Single and paired changes to an 87-residue minibinder against a bacterial ABM domain-containing protein

Target, ABM domain-containing protein: MIERHVTFNVIPGKEKDFETLFKEEYSIAMSRQPGFGSVTLLKEHEKEAVYQMVIRFQSLETAAAWRDPADQKALSPKIKALYKESTVQVYEVITQKIAS
Binder, starting design: MSREERRMRRRLRRNAYAILLKYGGFGGKDAGEKMLRAVRRELERLPEEEREIFVEIFIRELKRFVDEKKYKRLKRRVREILELVNL

Predicted structure:
Amino acid sequence: MIERHVTFNVIPGKEKDFETLFKEEYSIAMSRQPGFGSVTLLKEHEKEAVYQMVIRFQSLETAAAWRDPADQKALSPKIKALYKESTVQVYEVITQKIAS
Amino acid sequence: MSREERRMRRRLRRNAYAILLKYGGFGGKDAGEKMLRAVRRELERLPEEEREIFVEIFIRELKRFVDEKKYKRLKRRVREILELVNL
Repeated sequence: MIERHVTFNVIPGKEKDFETLFKEEYSIAMSRQPGFGSVTLLKEHEKEAVYQMVIRFQSLETAAAWRDPADQKALSPKIKALYKESTVQVYEVITQKIAS
Repeated sequence: MSREERRMRRRLRRNAYAILLKYGGFGGKDAGEKMLRAVRRELERLPEEEREIFVEIFIRELKRFVDEKKYKRLKRRVREILELVNL
């Protein structure tokens, strides 16, 4: 299980557009992909316009395949227009506990 | 192809994906240069006989992550790095 953390500095004033694009288009397209685990959009609690997308895929291979669909290719420029900066970290999931 | 060659190519492909997933998507302005530094570090770690194979795999997979203009530029830069590392 692979987890990617993408931190975004969203352009001030574009926060609602960024949230809407993620909620209504980007997350839905991603959720249809083979090997999709989960995706979550977080807003930093105390900072304006700071977000993190947390993405799980079964493997490096299935995460890489998300770059292939036509709708991902159409959506990527739309997201890039809404942020100033981003950074990415890639992790292997070693363990997880979920509240029962 | 031998079992060892298949295992080696799979390892090289996974290493390429790790770089591309980190720098090939939503990265900032410096993502291209950070990607090239990561490629150089990987080539320096690899045995000489694996370097050309890694570059072949990386360039093939790179096409999936970037637009055509960035692809042509980064492809050229990766091949230049390979030449430098092999000196």

The target is a bacterial ABM domain-containing protein, possibly one domain of a longer chain. The binder is a small helical protein. Every structure and every outcome described here is computed, not measured, and whether any of these designs binds in reality is unknown.

The site on the target combines a helical face (L60, E61, A63, A64, R67 and D68), strand residues (R4, V6, F8, S86 and V88) and nearby Y26, I79, K80 and Y83. In the starting model, helix 1 of the binder lays R14, Y17 and L21 against L60, with Y17 also reaching E61 and A64, and L21 also reaching R4 and A63. K22 lies against V88. In the loop that follows, F26 sits among V6, F8, Y26, I79 and Y83. On helix 3, R64 forms a salt bridge with D68, and F65 rests on A64 and R67. K70, on helix 4, lies near K80, a residue of the same charge.

Round 1 makes two changes to the starting design, L21M and G27R. L21, on helix 1, packs against R4, L60 and A63, and its backbone hydrogen-bonds to R4. G27, in the loop, only grazes Y83, S86 and V88. The pair is predicted to be very harmful, and the starting design remains the current lead. The model no longer settles on a trustworthy placement, so new contacts cannot be read. Adding a large, charged side chain at a glycine may contribute, but the two changes are not separated.

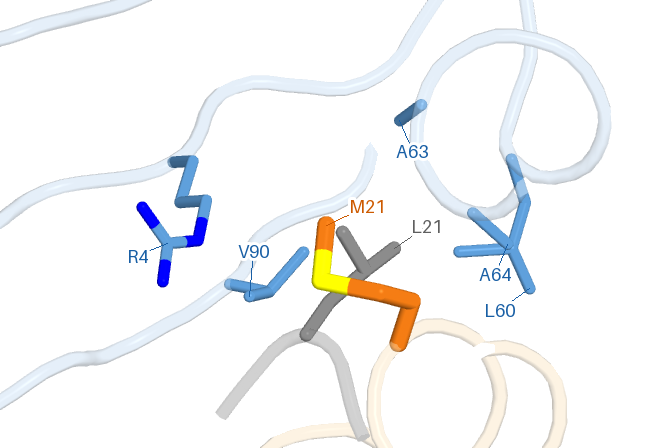
Close-up of L21M near target residues R4, L60, A63, A64 and V90, with the old side chain in gray, the new one in orange and the target in blue. Here and below, any dashes link polar atoms that lie close in one sampled model; some don't hold up in repeat predictions, and the text doesn't count them.

Round 2 pairs E48P on helix 3 with I81V on helix 4. Neither original residue has a steady contact with the target. The pair is predicted to be helpful and becomes the current lead. P48 and V81 do not touch the target steadily either, so the contacts do not explain the gain, and it cannot be assigned to one change or the other.

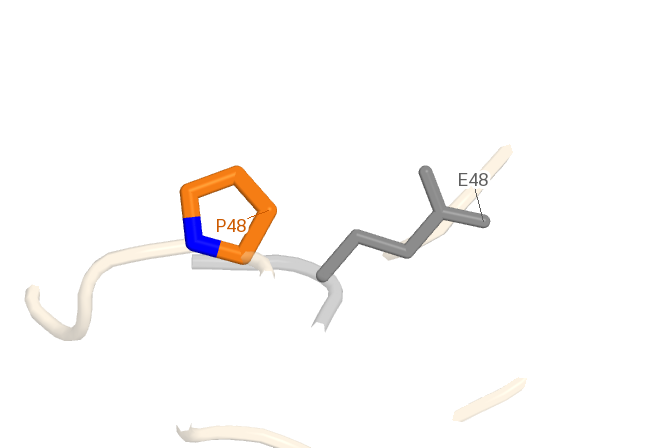
Close-up of E48P, with no target residue close enough to be drawn.

Round 3 tests F26Y in the loop. F26 packs among V6, F8, Y26, I79 and Y83 of the target, while its backbone hydrogen-bonds to S86. The outcome is predicted to be roughly neutral, and the current lead stays. Y26 of the binder still packs on V6, F8 and the target's own Y26, adds M53, and gains a hydrogen bond to the target's Y26. It no longer packs on I79 or Y83, though its backbone bonds to both Y83 and S86. The new polar contact may roughly offset the lost packing.

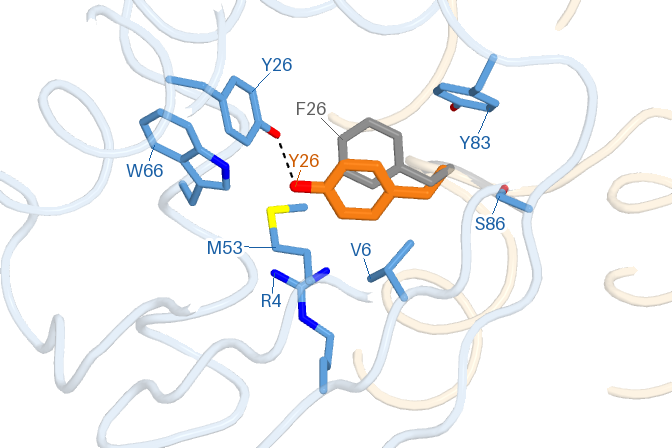
Close-up of F26Y with target residues R4, V6, Y26, M53, W66, Y83 and S86.

Round 4 changes R64E on helix 3. R64 forms a salt bridge with D68 on the target. The variant is a far poorer predicted binder, and the current lead is kept. No dependable pose emerges, so its contacts are unknown. A likely reason is charge: glutamate would place a negative group where the target already has one.

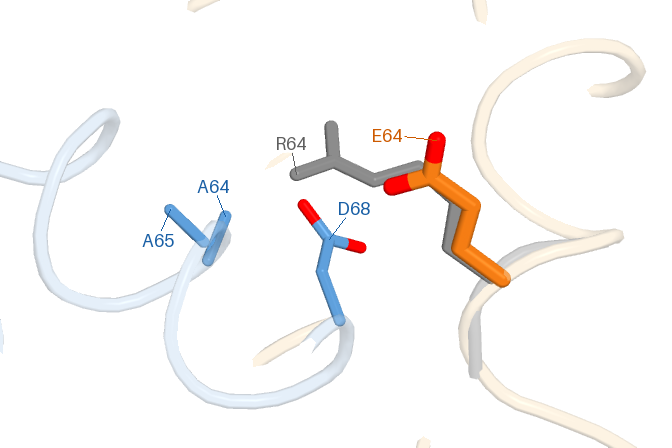
Close-up of R64E, laid onto the earlier design's pose, with target residues A64, A65 and D68.

Round 5 changes N15Q on helix 1, at a position with no steady target contact. Predicted affinity is higher, and N15Q joins the current lead. Q15 makes no steady contact either. Both side chains are polar and uncharged, glutamine being slightly longer, and nothing at the interface accounts for the improvement.

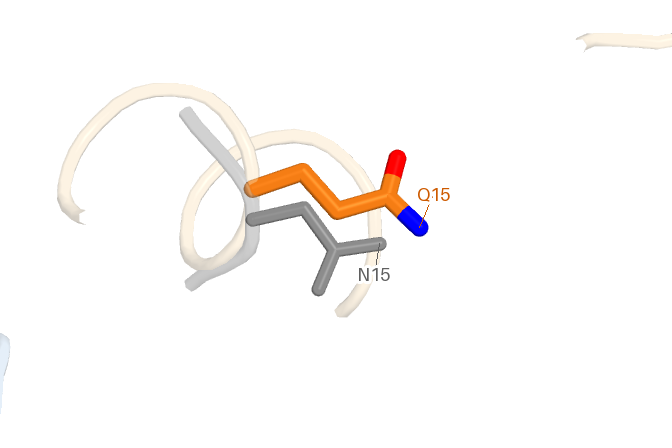
Close-up of N15Q, with no target residue close enough to be drawn.

Round 6 combines R10E on helix 1 with F65H on helix 3. R10 only brushes E61, whereas F65 packs on A64 and R67 and hydrogen-bonds to R67 through its backbone. Together the changes are predicted to be strongly harmful, so the current lead is unchanged. The model gives no reliable placement. Glutamate near E61 and a more polar ring at 65 are both plausible problems, but this round cannot divide the blame.

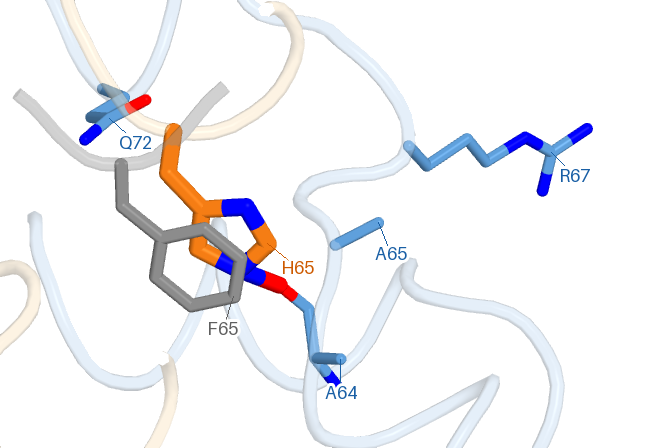
Close-up of F65H with target residues A64, A65, R67 and Q72.

Round 7 tests F65Y alone, at the same position against A64 and R67. Its predicted affinity is much lower, and the current lead stands. Y65 keeps the backbone hydrogen bond to R67 and still packs on that residue, but loses A64. Elsewhere, the side chain of R64 gains a hydrogen bond to the backbone of A64, and K70 no longer sits close to K80. The added hydroxyl probably suits the nonpolar contact with A64 less well than a plain phenyl ring does.

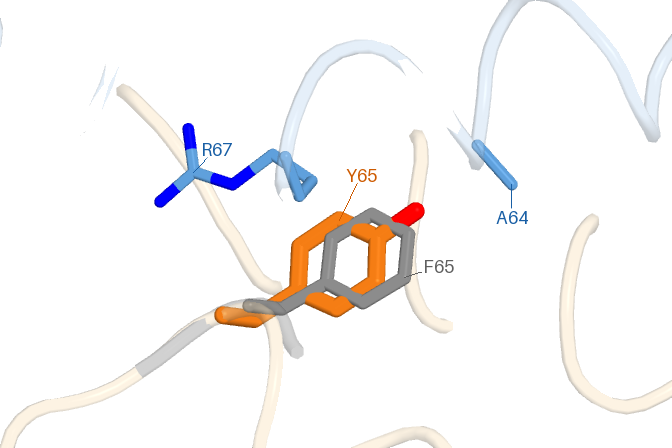
Close-up of F65Y with target residues A64 and R67.

Round 8 brings together L21Y on helix 1 and K29N in the loop. L21 packs on R4, L60 and A63, while K29 only skims E85. The pair is a far poorer predicted binder and is not carried forward. With no settled pose, the new contacts remain unknown. Tyrosine's larger, more polar side chain may fit poorly at 21, though K29N could also contribute.

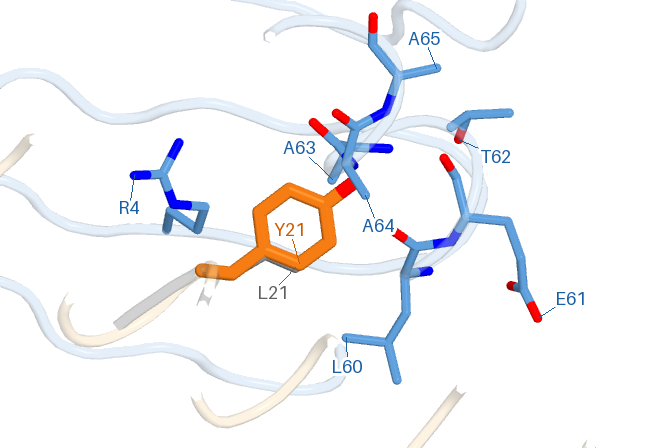
Close-up of L21Y, laid onto the earlier design's pose, with target residues R4, L60, E61, T62, A63, A64 and A65.

Round 9 changes K22Y on helix 1. In the current lead, K22 lightly touches V88, Q89 and V90. The change is predicted to be very harmful, and the current lead remains. Y22 actually packs on Q89 and V90, and the backbone of G24 gains a hydrogen bond to R4. Against that, L21 loses its packing on R4; the like-charged approach of K70 to K80 also disappears. A bulky aromatic may fit badly here despite its extra contact.

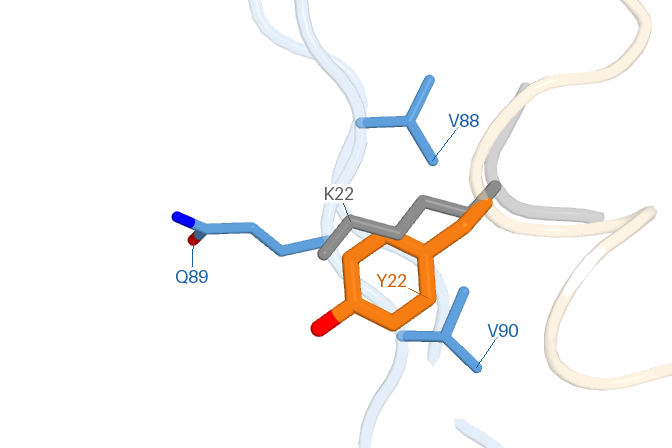
Close-up of K22Y with target residues V88, Q89 and V90.

Round 10 tests L21Q by itself, replacing the leucine that packs on R4, L60 and A63. The result is a much poorer predicted binder, leaving the current lead in place. Its pose is too uncertain to yield contacts. Polarity offers a likely reason: glutamine is a weaker match than leucine for the nonpolar surface of L60 and A63.

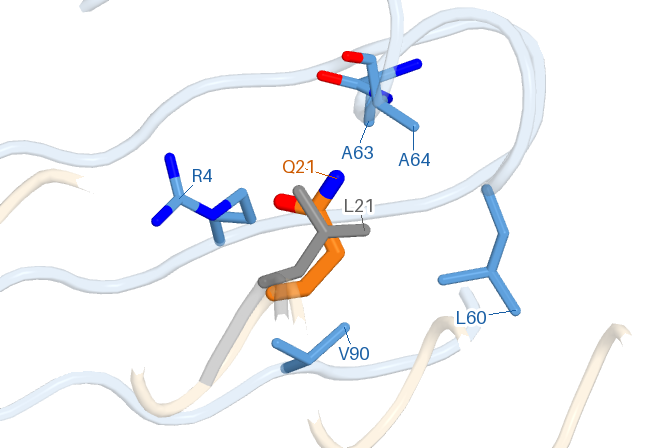
Close-up of L21Q with target residues R4, L60, A63, A64 and V90.

Round 11 returns to position 22 with K22F, again replacing a lysine that lightly touches V88, Q89 and V90. Predicted affinity falls sharply, and the current lead does not change. This time there is no trustworthy pose. As with tyrosine, the size of an aromatic ring may be the difficulty, since removing the hydroxyl brings no rescue.

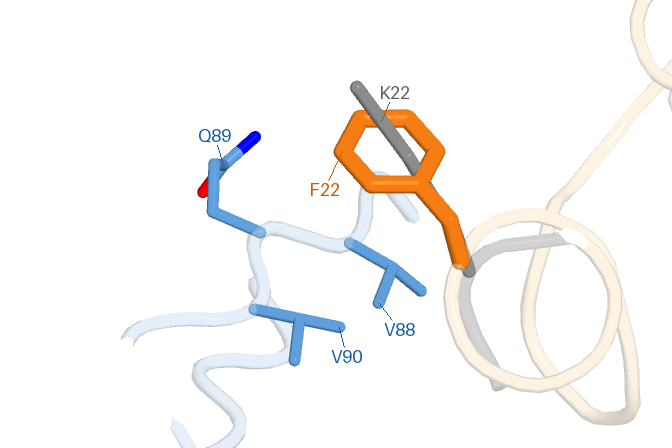
Close-up of K22F with target residues V88, Q89 and V90.

Round 12 changes A18V on helix 1, where the alanine has no steady contact with the target. The variant is a better predicted binder and becomes the current lead. V18 now packs on L60, while L21 gives up its own contact with that residue. The larger nonpolar side chain probably gives L60 a suitable partner.

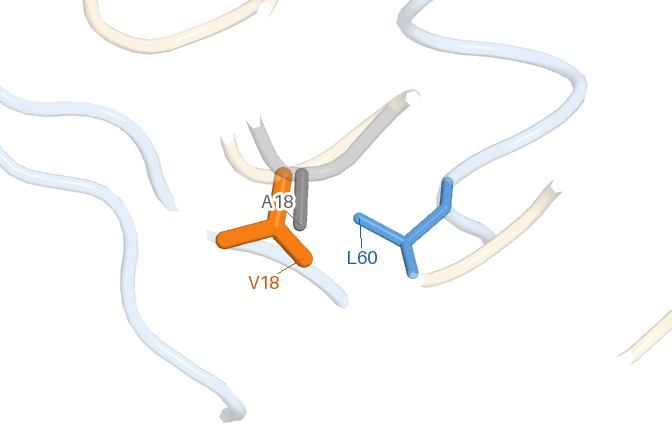
Close-up of A18V with target residue L60.

Round 13 changes F26Q in the loop. F26 packs on V6, F8, Y26, I79 and Y83, and its backbone bonds to S86. The change is predicted to be severely harmful, and the current lead is retained. Q26 merely grazes S86, T87 and V88, and the backbone-to-backbone hydrogen bond between G28 and S86 is lost. Glutamine lacks the aromatic ring that fills this largely nonpolar pocket, which likely explains much of the drop.

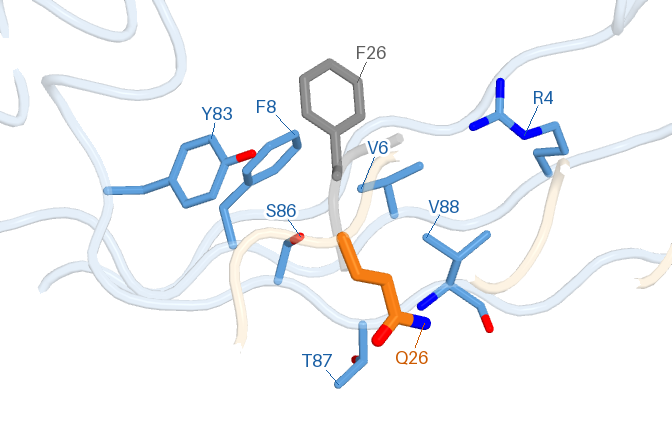
Close-up of F26Q with target residues R4, V6, F8, Y83, S86, T87 and V88.

Round 14 tests Y17M on helix 1, where the tyrosine packs on L60, E61 and A64. It is a poorer predicted binder, so the current lead holds. M17 packs on the same three residues. The backbone of G25 gains a hydrogen bond to K80, but R14 no longer packs on E61. Loss of the aromatic ring may matter, although the contacts at 17 itself do not show why.

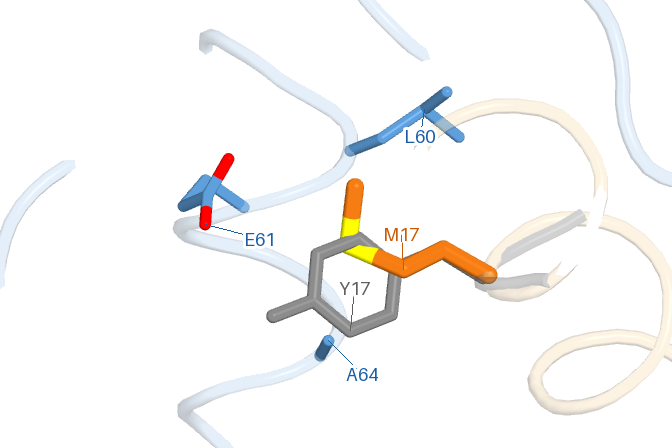
Close-up of Y17M with target residues L60, E61 and A64.

Round 15 changes R64H on helix 3, replacing the arginine paired with D68. This is predicted to be harmful, and the current lead stays. H64 keeps a hydrogen bond to D68 but not the salt bridge. G25 gains a backbone hydrogen bond to K80 and F26 adds packing on M53, while the backbone bond between G28 and S86 disappears. Histidine is often uncharged near neutral pH, so a weaker charge pairing is a reasonable explanation.

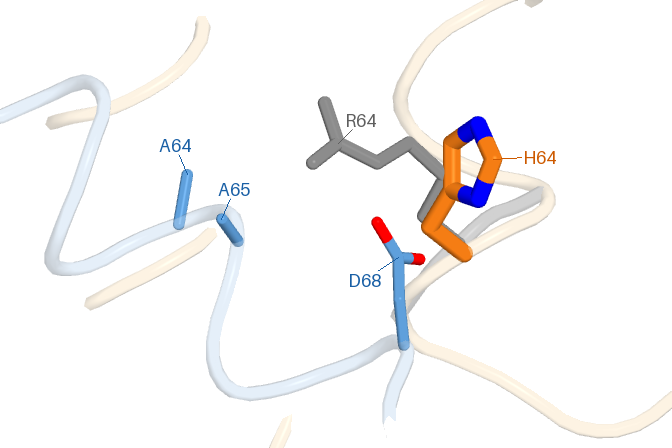
Close-up of R64H with target residues A64, A65 and D68.

Round 16 places leucine at the same position, R64L, again removing the partner of D68's salt bridge. Predicted affinity is far lower, and the current lead is kept. L64 packs on D68, and K70 no longer approaches K80. A nonpolar side chain cannot answer the aspartate's charge, which probably outweighs the contact it makes.

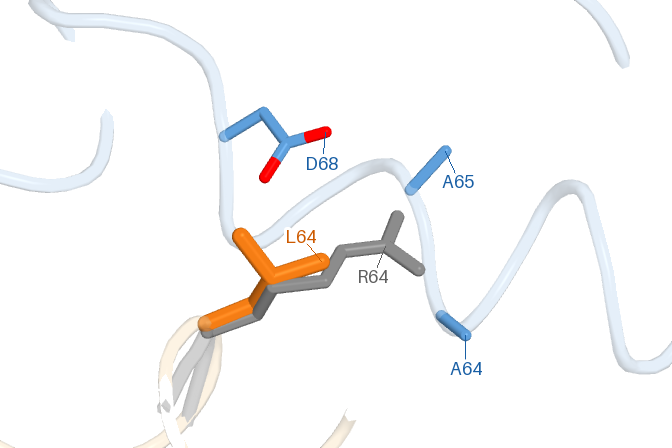
Close-up of R64L with target residues A64, A65 and D68.

Round 17 changes G28L in the loop, where the glycine shares a backbone-to-backbone hydrogen bond with S86. The variant is a poorer predicted binder, and the current lead is unchanged. The whole pose shifts. L28 packs on V88 and its backbone bonds to K80 instead, while the backbone of L21 bonds to R4. F26 leaves V6, F8 and I79 and packs on W66 and D71. The bulk added at a glycine may be what disturbs the loop.

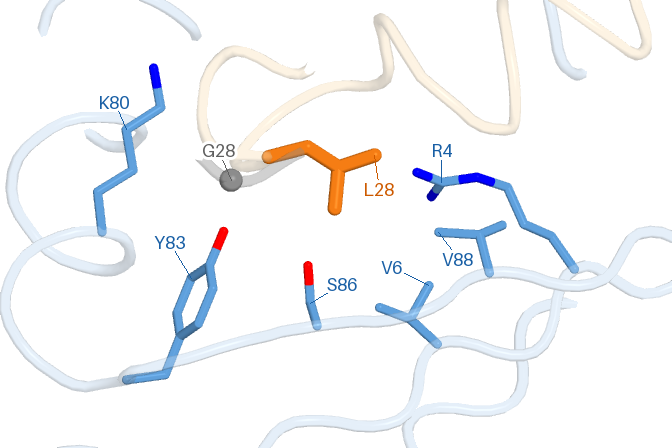
Close-up of G28L, with the old binder laid onto the new pose, and target residues R4, V6, K80, Y83, S86 and V88.

The overall best design is therefore the one carrying E48P, I81V, N15Q and A18V, and it is predicted to be a far better binder than the starting design.

Binder, best design: MSREERRMRRRLRRQAYVILLKYGGFGGKDAGEKMLRAVRRELERLPPEEREIFVEIFIRELKRFVDEKKYKRLKRRVREVLELVNL

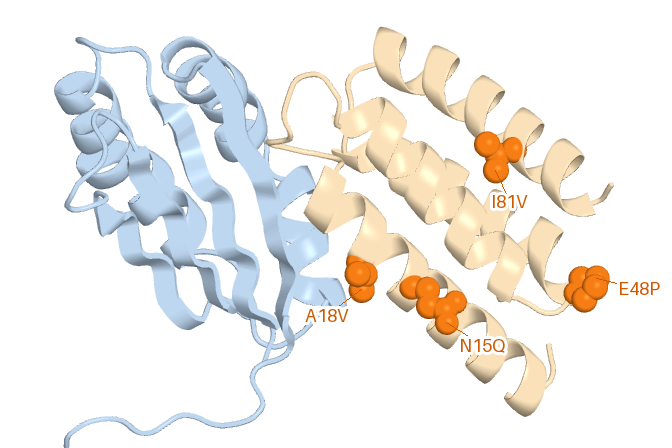
The whole final complex, with the target in pale blue, the binder in pale orange and the side chains that differ from the start as orange spheres.

What this target appears to want is a nonpolar and aromatic contact surface with one well-placed positive charge. At 26, the predictions favor an aromatic side chain among V6, F8, Y26, I79 and Y83: phenylalanine and tyrosine come out about even, while glutamine fares far worse. At 65, they favor phenylalanine against A64 and R67; tyrosine alone is much poorer, and histidine fails in a pair. At 64, they favor arginine opposite D68, over histidine, leucine and especially a negative charge, which would meet like charge.

Along helix 1, the predictions favor leucine at 21, beside R4 and A63. Glutamine alone is far worse there, while methionine and tyrosine were tried only alongside other changes. They also favor tyrosine over methionine at 17 and valine over alanine at 18, where it meets L60. At 22, lysine is preferred to either large aromatic tried, even when the aromatic packs more closely. In the loop, glycine is favored over leucine at 28; arginine at 27 remains uncertain because it was tested only with L21M. Finally, the gains from N15Q and from the E48P/I81V pair arise away from the target, so positions outside the interface deserve attention too, even when the contacts cannot say why.